Antibody Fv variants against a Chloroflexaceae response regulator receiver

The target, a response regulator receiver from Chloroflexaceae: MADSDILLIEDSPSQALNFRLMLERAGYQVQVAPDGLTGWRTARTQLPRMILLDIDLPALDGFQVLSRLKRDQQTRNIPVVMLTHRDRIDSVQRALDLGANDYLFKDDVPYELLNVVSQILALSGQE

The starting Fv: VH: QVQLVQSGAEVKKPGSSVKVSCKTSGGDIDNDAINWVRQAPGQGPEWMGRVNFASGYTNYAQKFQGRITITADKSTSTAYMELSSLTSEDTAIYYCARSRVDSFPSPLDYWGQGTLVTVSS VL: QSVLTQPPSASGTPGQRVTISCSGSSSNIGSLYVNWYQHLPGTAPKLLMSSNSKRPSGVPARFSGSKSGTSASLAISGLRSEDEADYYCASWEINRRSWVFGGGTKLTVL

Computed backbone of the complex, before any changes:
């Protein structure tokens, strides 16, 4: 049975571990990138079926990463879900305008992460 | 042309359940979600939840959590909404509506004809 | 109670221009798009306007939409008797990840 390939771009080791464990328990294969530049490089080489992208990354923020992913011929068709905080609600429109496929507030992750991932991967990850 | 056809009107007793069907045609079922929206007399529409046909995964409005079950049968292109523990406040017209799943948030672009559910004491 | 606020009624005479307002908040209309639905009694609701101002195929050009800040407006020019209907605005509510609607505006053509 084909496994799902998820790239999680998240600089917090504890958040990355928490999200990865939730996804792996659901049967998904997960890679973690700790910063935006590593995340962008990994996306280009591994071509994951989807990307979970933290908006608050050091140096190269999540909007800059998203913009690069959506401009690059190899990665622009990979679905991207932005992870953000509820107090950054103004950033949701910006993420969607830059080509994000969905968003998720981090405090909703325990309740919604698997639903959002399954919705995105039900599109068969078609690129 | 996308079409949604719903089951007929229902009269129910308080405390019972109702299950409404919504058969779709003319769409791209692998990229469609079916939403359920109700409208009680004198009220605005109220979104209840949705199901993705391809995955079967659902999202429910918090108000209906624990009372609502939405399912999809891809082989018959039919979605179902079941609402339990009915009260007179559940008297409404229940609509199904299609949204695409390939962009977010996608509008409810095609609607069924509505199913009147009357809960009488 | 409706999350989006609309006037409960509006009226005009044939040929006039009528506008219907819709007021929301930064977590819905202010951050995302507004859609409009037309509901003729006894029929299925119809998507009238998407993405603030985009007309679906088959919707006459006399219908137009706009958004400013946390408010939206639907305008109907050249009003006709068949425009008598209920009109609803809707937007995505970011905090609830759900659609929210206005209470509706009953348009009467005099």

The site centres on a target strand carrying Asp102, Tyr103 and Phe105. Around it lie the helical stretches from Ile89 to Asp97 and from Glu112 to Leu123, with Arg86 and Asn101 in loops. Antibody residues carry H: or L: for the heavy or light chain and are numbered sequentially along each, while target residues have no prefix.

Structures and outcomes here all come from prediction, not measurement. Each variant is built on the baseline, the best design so far, and its swaps carry forward only if it becomes the new baseline.

1. H:Y57K/L:I94W replaces a tyrosine resting on Ser118 and an isoleucine nestled among Ile89, Val92, Tyr103 and Phe105. This variant is predicted to bind far less well than the baseline. It cannot be placed reliably on the target, so there are no new contacts to read. Tryptophan may overfill the hydrophobic patch, but the lysine could also contribute.

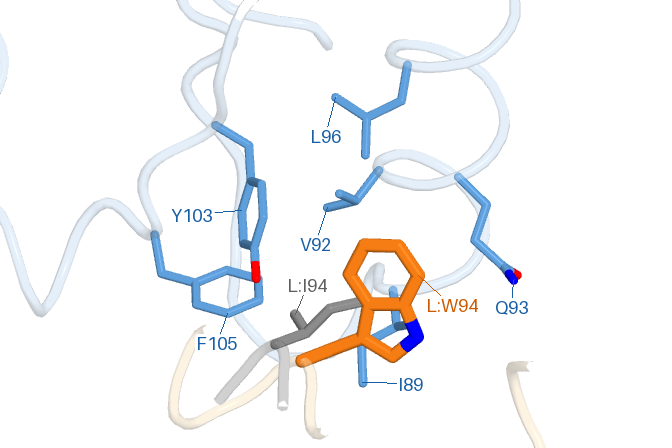
L:I94W beside target Ile89, Val92, Tyr103 and Phe105, with the old side chain gray, the new one orange and target residues blue. Here and below, any dashes link polar atoms that lie close in one sampled model; a bond that most other predictions lack is treated as absent in the text.

2. H:F104I/H:P105V changes CDR-H3, where the phenylalanine lies against Asp102 and Tyr103 and the proline grazes Leu96. The prediction is an improvement in binding, and this becomes the baseline. H:Ile104 keeps the packing and adds a backbone-to-backbone hydrogen bond with Asn101, while H:Val105 settles onto Leu96. The H:Asp102 backbone also bonds to Asn101, although the L:Asn95 backbone releases Arg86. Together the swaps probably let the loop fit more closely beside the strand.

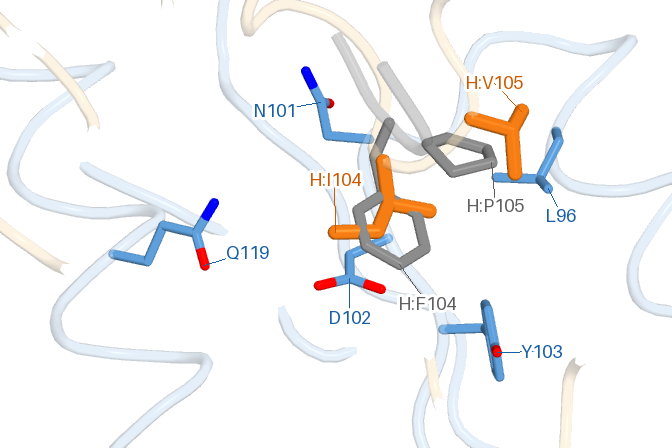
H:F104I/H:P105V with target Leu96, Asn101, Asp102 and Tyr103.

3. H:N59R/L:R97K alters an asparagine that brushes Gln119 and an arginine that forms a salt bridge with Asp102 and a hydrogen bond to the Tyr103 backbone. Against the baseline, it likely ties on predicted binding. L:Lys97 preserves both interactions and leans on Tyr103, suggesting that either cation serves. H:Arg59 gains a salt bridge with Glu112, perhaps offset by the cost of desolvating the charges.

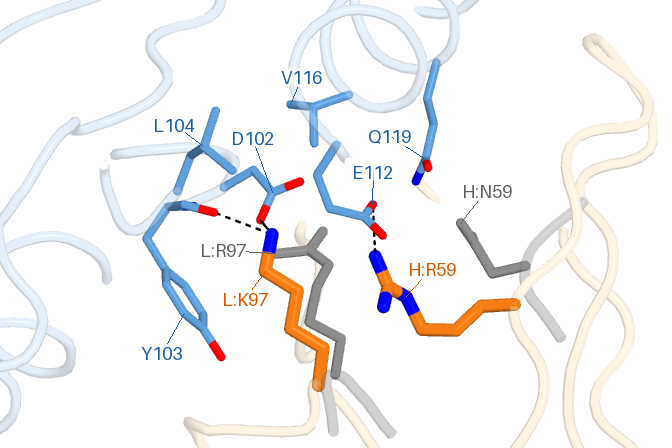
H:N59R/L:R97K with target Asp102, Tyr103, Glu112 and Gln119.

4. H:R50L swaps a CDR-H2 arginine that only just reaches Gln119. Binding-wise, the variant is modelled as essentially unchanged. The leucine makes no lasting target contact, so the arginine seems to contribute little in this baseline.

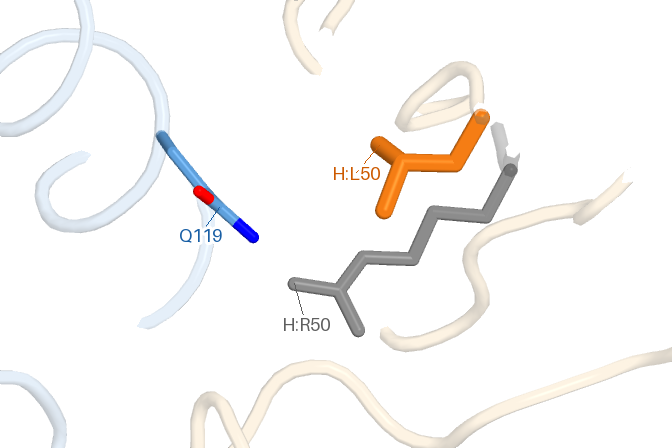
H:R50L with target Gln119.

5. H:D30N/H:Y57A changes an aspartate skimming Gln126 and the tyrosine that now lies on Asn115 and Gln119. The computed outcome is a gain in binding, and both swaps are kept. H:Asn30 still only skims Gln126, while H:Ala57 sits against Gln119. Shedding the ring may ease CDR-H2 against the helix, though removing the negative charge could matter too.

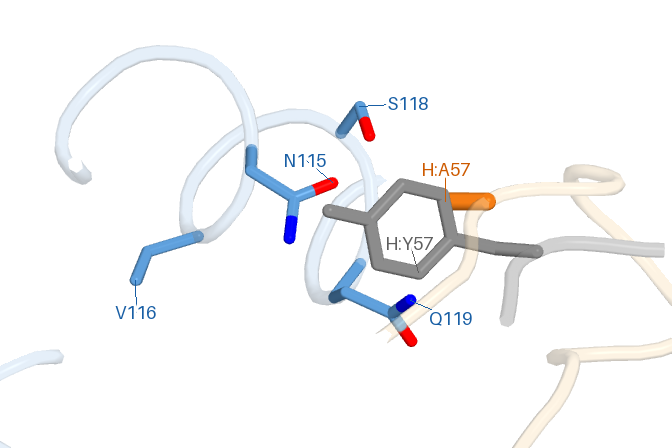
H:Y57A with target Asn115, Ser118 and Gln119.

6. L:S31K replaces a CDR-L1 serine in glancing contact with Ile89 and Gln93. This variant underperforms the baseline in predicted binding. The lysine lies against Asp90 without forming a salt bridge. Despite the complementary charge, a long side chain may fit poorly here.

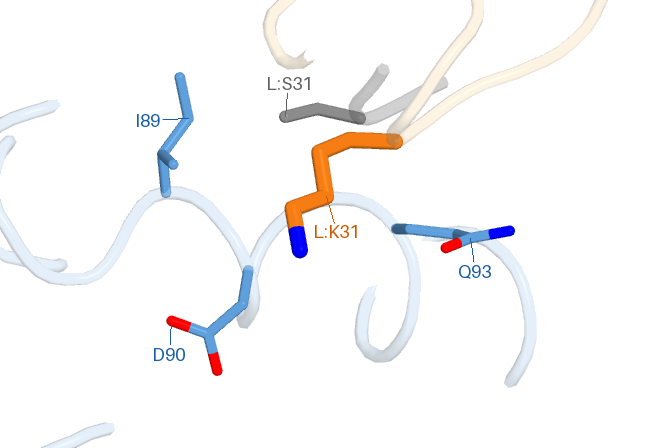
L:S31K with target Ile89, Asp90 and Gln93.

7. L:N95R replaces a CDR-L3 asparagine hydrogen-bonded to Arg86. The prediction is no real change from the baseline. The new arginine rests on Ile89 but brings its positive charge near Arg86, and L:Tyr33 comes away from Gln93. The added packing may roughly balance the repulsion and lost contacts.

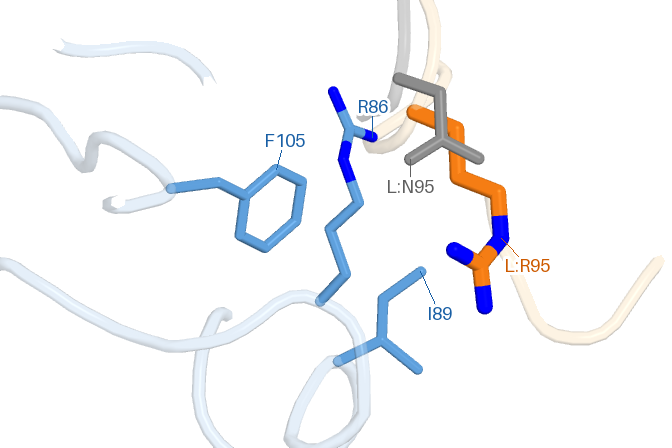
L:N95R with target Arg86, Ile89 and Phe105.

8. L:S31E/L:N95Q changes both the serine near Ile89 and Gln93 and the asparagine bonded to Arg86. Against the baseline, the pair likely loses on modelled binding. L:Gln95 keeps the hydrogen bond and lies along Arg86 and Ile89, while L:Glu31 presses on Ile89 and the like-charged Asp90. Long residues of either charge at L:31 now accompany a loss, which points to size, although the glutamine is not cleared.

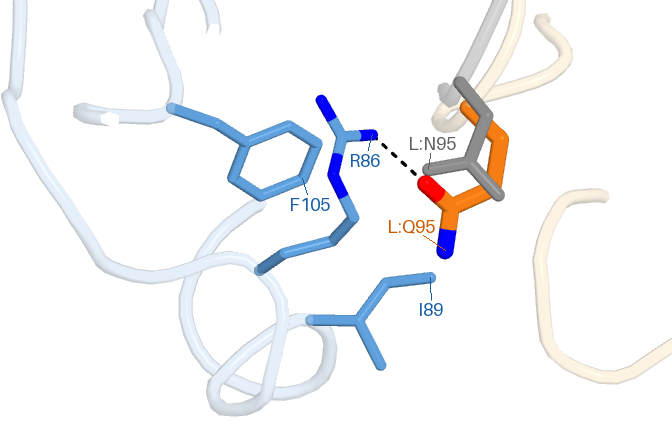
L:N95Q with target Arg86, Ile89 and Phe105.

9. H:D102T/H:S103G alters an aspartate whose backbone bonds to Asn101 and a serine lightly touching Leu96 and Asn101. Binding is predicted to be impaired. H:Thr102 retains the backbone bond, and H:Gly103 brushes only Asn101. These small differences hardly explain the loss, though glycine may make the loop costlier to order.

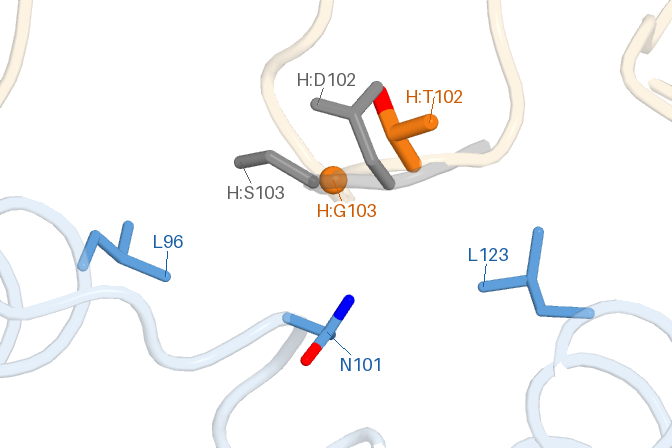
H:D102T/H:S103G with target Leu96, Asn101 and Leu123.

10. H:N52D/L:R97V swaps an asparagine at the edge of Gln119 and the arginine that engages Asp102 and the Tyr103 backbone. The computed outcome is a large loss of binding. H:Asp52 stays marginal, while L:Val97 gives up both polar interactions and merely grazes Tyr103. Losing them is the likeliest cause, though the swaps are not tested separately.

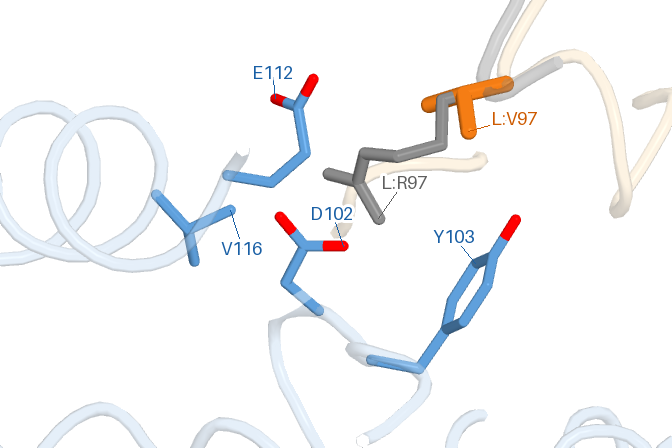
L:R97V with target Asp102, Tyr103 and Glu112.

11. H:V101A trims a CDR-H3 valine that has no persistent target contact in the current baseline. The variant is predicted to outperform the baseline in binding, and replaces it. H:Ala101 just reaches Leu123, and neighbouring H:Asp102 now packs against that leucine. The smaller side chain plausibly lets the loop settle toward the helix.

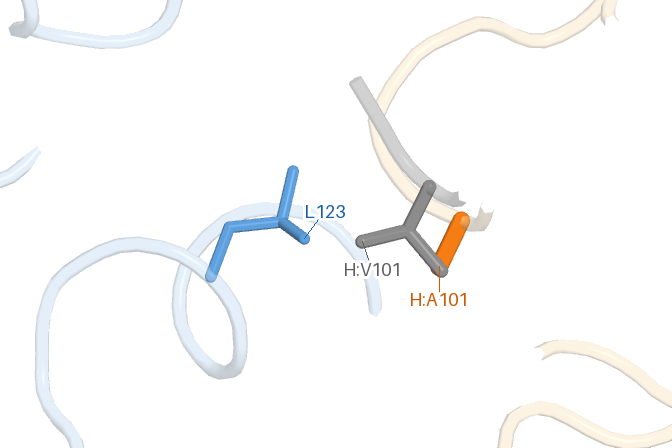
H:V101A with target Leu123.

12. H:R100P changes the adjacent arginine, which has no stable contact with the target. The prediction is a regression in binding. Proline makes no stable contact either, so the contacts offer no explanation. Its restricted backbone may distort CDR-H3.

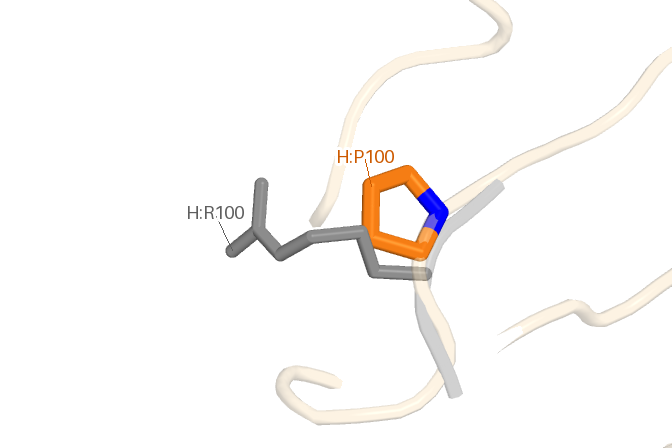
H:R100P, with no target residue close enough to draw.

13. L:I94L swaps the isoleucine that sits on Ile89, Val92, Tyr103 and Phe105 and bonds through its backbone to Tyr103. Against the baseline, it likely ties on computed binding. Leucine reproduces all these contacts, so the patch appears to accept either branching pattern at this size.

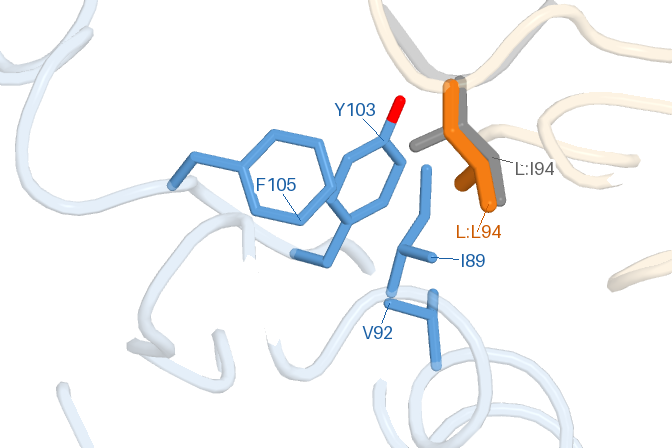
L:I94L with target Ile89, Val92, Tyr103 and Phe105.

14. H:I104N/L:W92I replaces the isoleucine that covers Asp102 and Tyr103 and pairs backbones with Asn101, along with a tryptophan that packs against and hydrogen-bonds to Tyr103. Binding-wise, the variant is modelled as impaired. H:Asn104 bonds to Asp102, while L:Ile92 scarcely reaches Tyr103. CDR-H3 rearranges its bonds to Asn101 and H:Val105 meets Tyr103, but H:Ala57 leaves Gln119 and L:Leu32 leaves Gln93. The new polar bonds apparently cannot repay the lost packing, and either swap could be responsible.

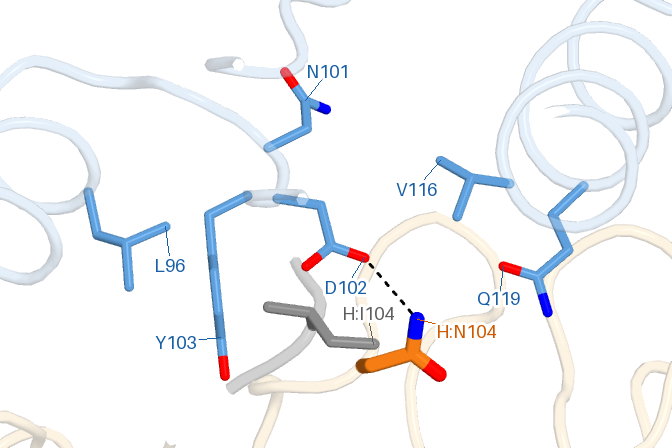
H:I104N with target Asn101, Asp102 and Tyr103.

15. H:N52Q lengthens an asparagine in faint contact with Gln119 and Ala122. The predicted outcome is a gain in binding, and the swap is kept. H:Gln52 lies against Gln119 and hydrogen-bonds to its backbone, while L:Tyr33 gains packing against Asp97. The extra methylene probably gives the amide the reach it needs.

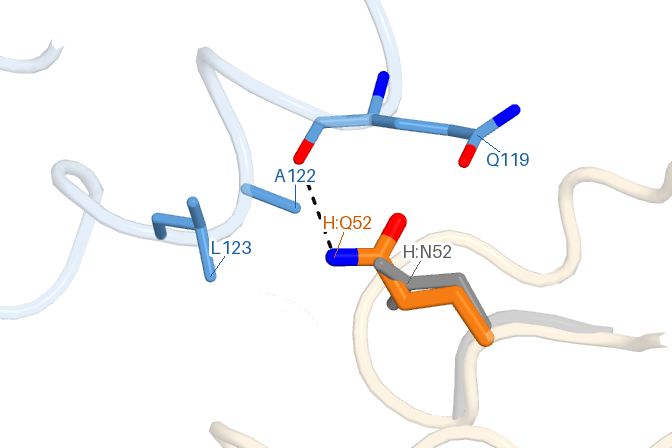
H:N52Q with target Gln119, Ala122 and Leu123.

16. H:D102Y/L:I94F changes the aspartate that contacts Asn101 and Leu123 and the isoleucine on Ile89, Val92, Tyr103 and Phe105. This variant falls far below the baseline in predicted binding. H:Tyr102 keeps the backbone bond to Asn101 but loses Leu123. L:Phe94 retains the old contacts and adds Leu96, yet L:Leu32 loses Val92, and L:Tyr33 loses its Gln93 packing and Asp97 hydrogen bond. The phenyl ring may wedge CDR-L1 away from the helix, though the tyrosine may share the blame.

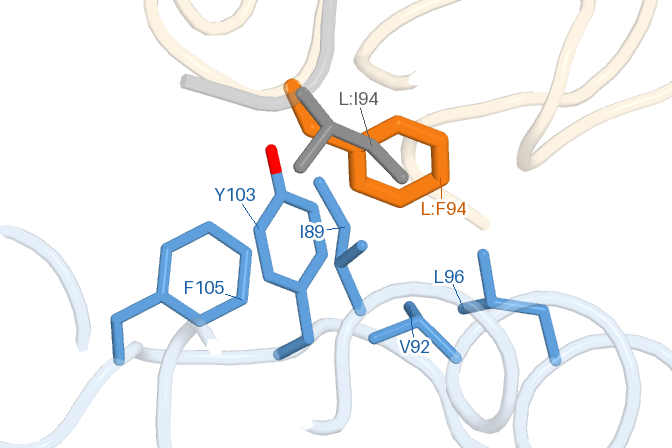
L:I94F with target Ile89, Val92, Leu96, Tyr103 and Phe105.

The best design is variant 15, which carries H:D30N/H:N52Q/H:Y57A/H:V101A/H:F104I/H:P105V and the original light chain. Its interface is confidently modelled, and it is predicted to bind far better than the starting Fv.

Its sequence: VH: QVQLVQSGAEVKKPGSSVKVSCKTSGGDINNDAINWVRQAPGQGPEWMGRVQFASGATNYAQKFQGRITITADKSTSTAYMELSSLTSEDTAIYYCARSRADSIVSPLDYWGQGTLVTVSS VL: QSVLTQPPSASGTPGQRVTISCSGSSSNIGSLYVNWYQHLPGTAPKLLMSSNSKRPSGVPARFSGSKSGTSASLAISGLRSEDEADYYCASWEINRRSWVFGGGTKLTVL

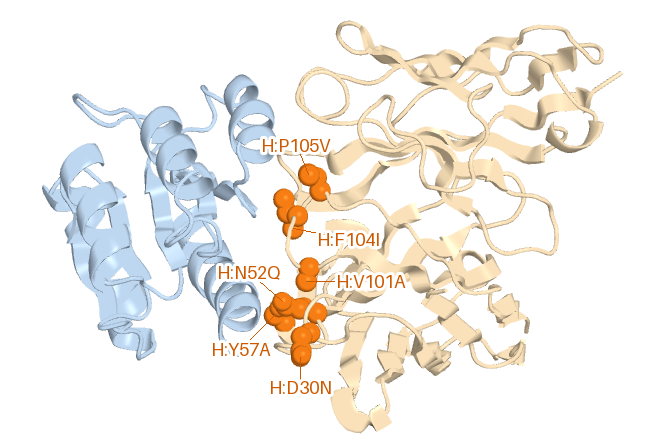
The final complex, with the target pale blue, the binder pale orange and side chains that differ from the start as orange spheres.

On this target, the predictions favor a CDR-L3 that grips the strand and its hydrophobic patch. That means isoleucine or leucine at L:94, a cation at L:97 for Asp102, and probably tryptophan at L:92 for Tyr103. Nearby, L:Leu32 and L:Tyr33 lie along the helix from Val92 to Asp97, and a small serine suits L:31.

In the heavy chain, they favor aliphatic residues at H:104 and H:105 against Tyr103 and Leu96, backbone hydrogen bonds to Asn101, and a small H:101 beside Leu123. CDR-H2 gathers around Gln119, with glutamine at H:52, alanine at H:57, and hydrogen bonds from H:Arg50 and H:Asn59, both of which tolerate replacement in an earlier baseline.

The predictions disfavor lysine at L:31 and proline at H:100. On the weaker evidence of paired swaps, they also argue against aromatics at L:94, glutamate at L:31, an uncharged L:97, replacing H:Asp102 or H:Ser103, and trading the packing around Tyr103 for polar contacts.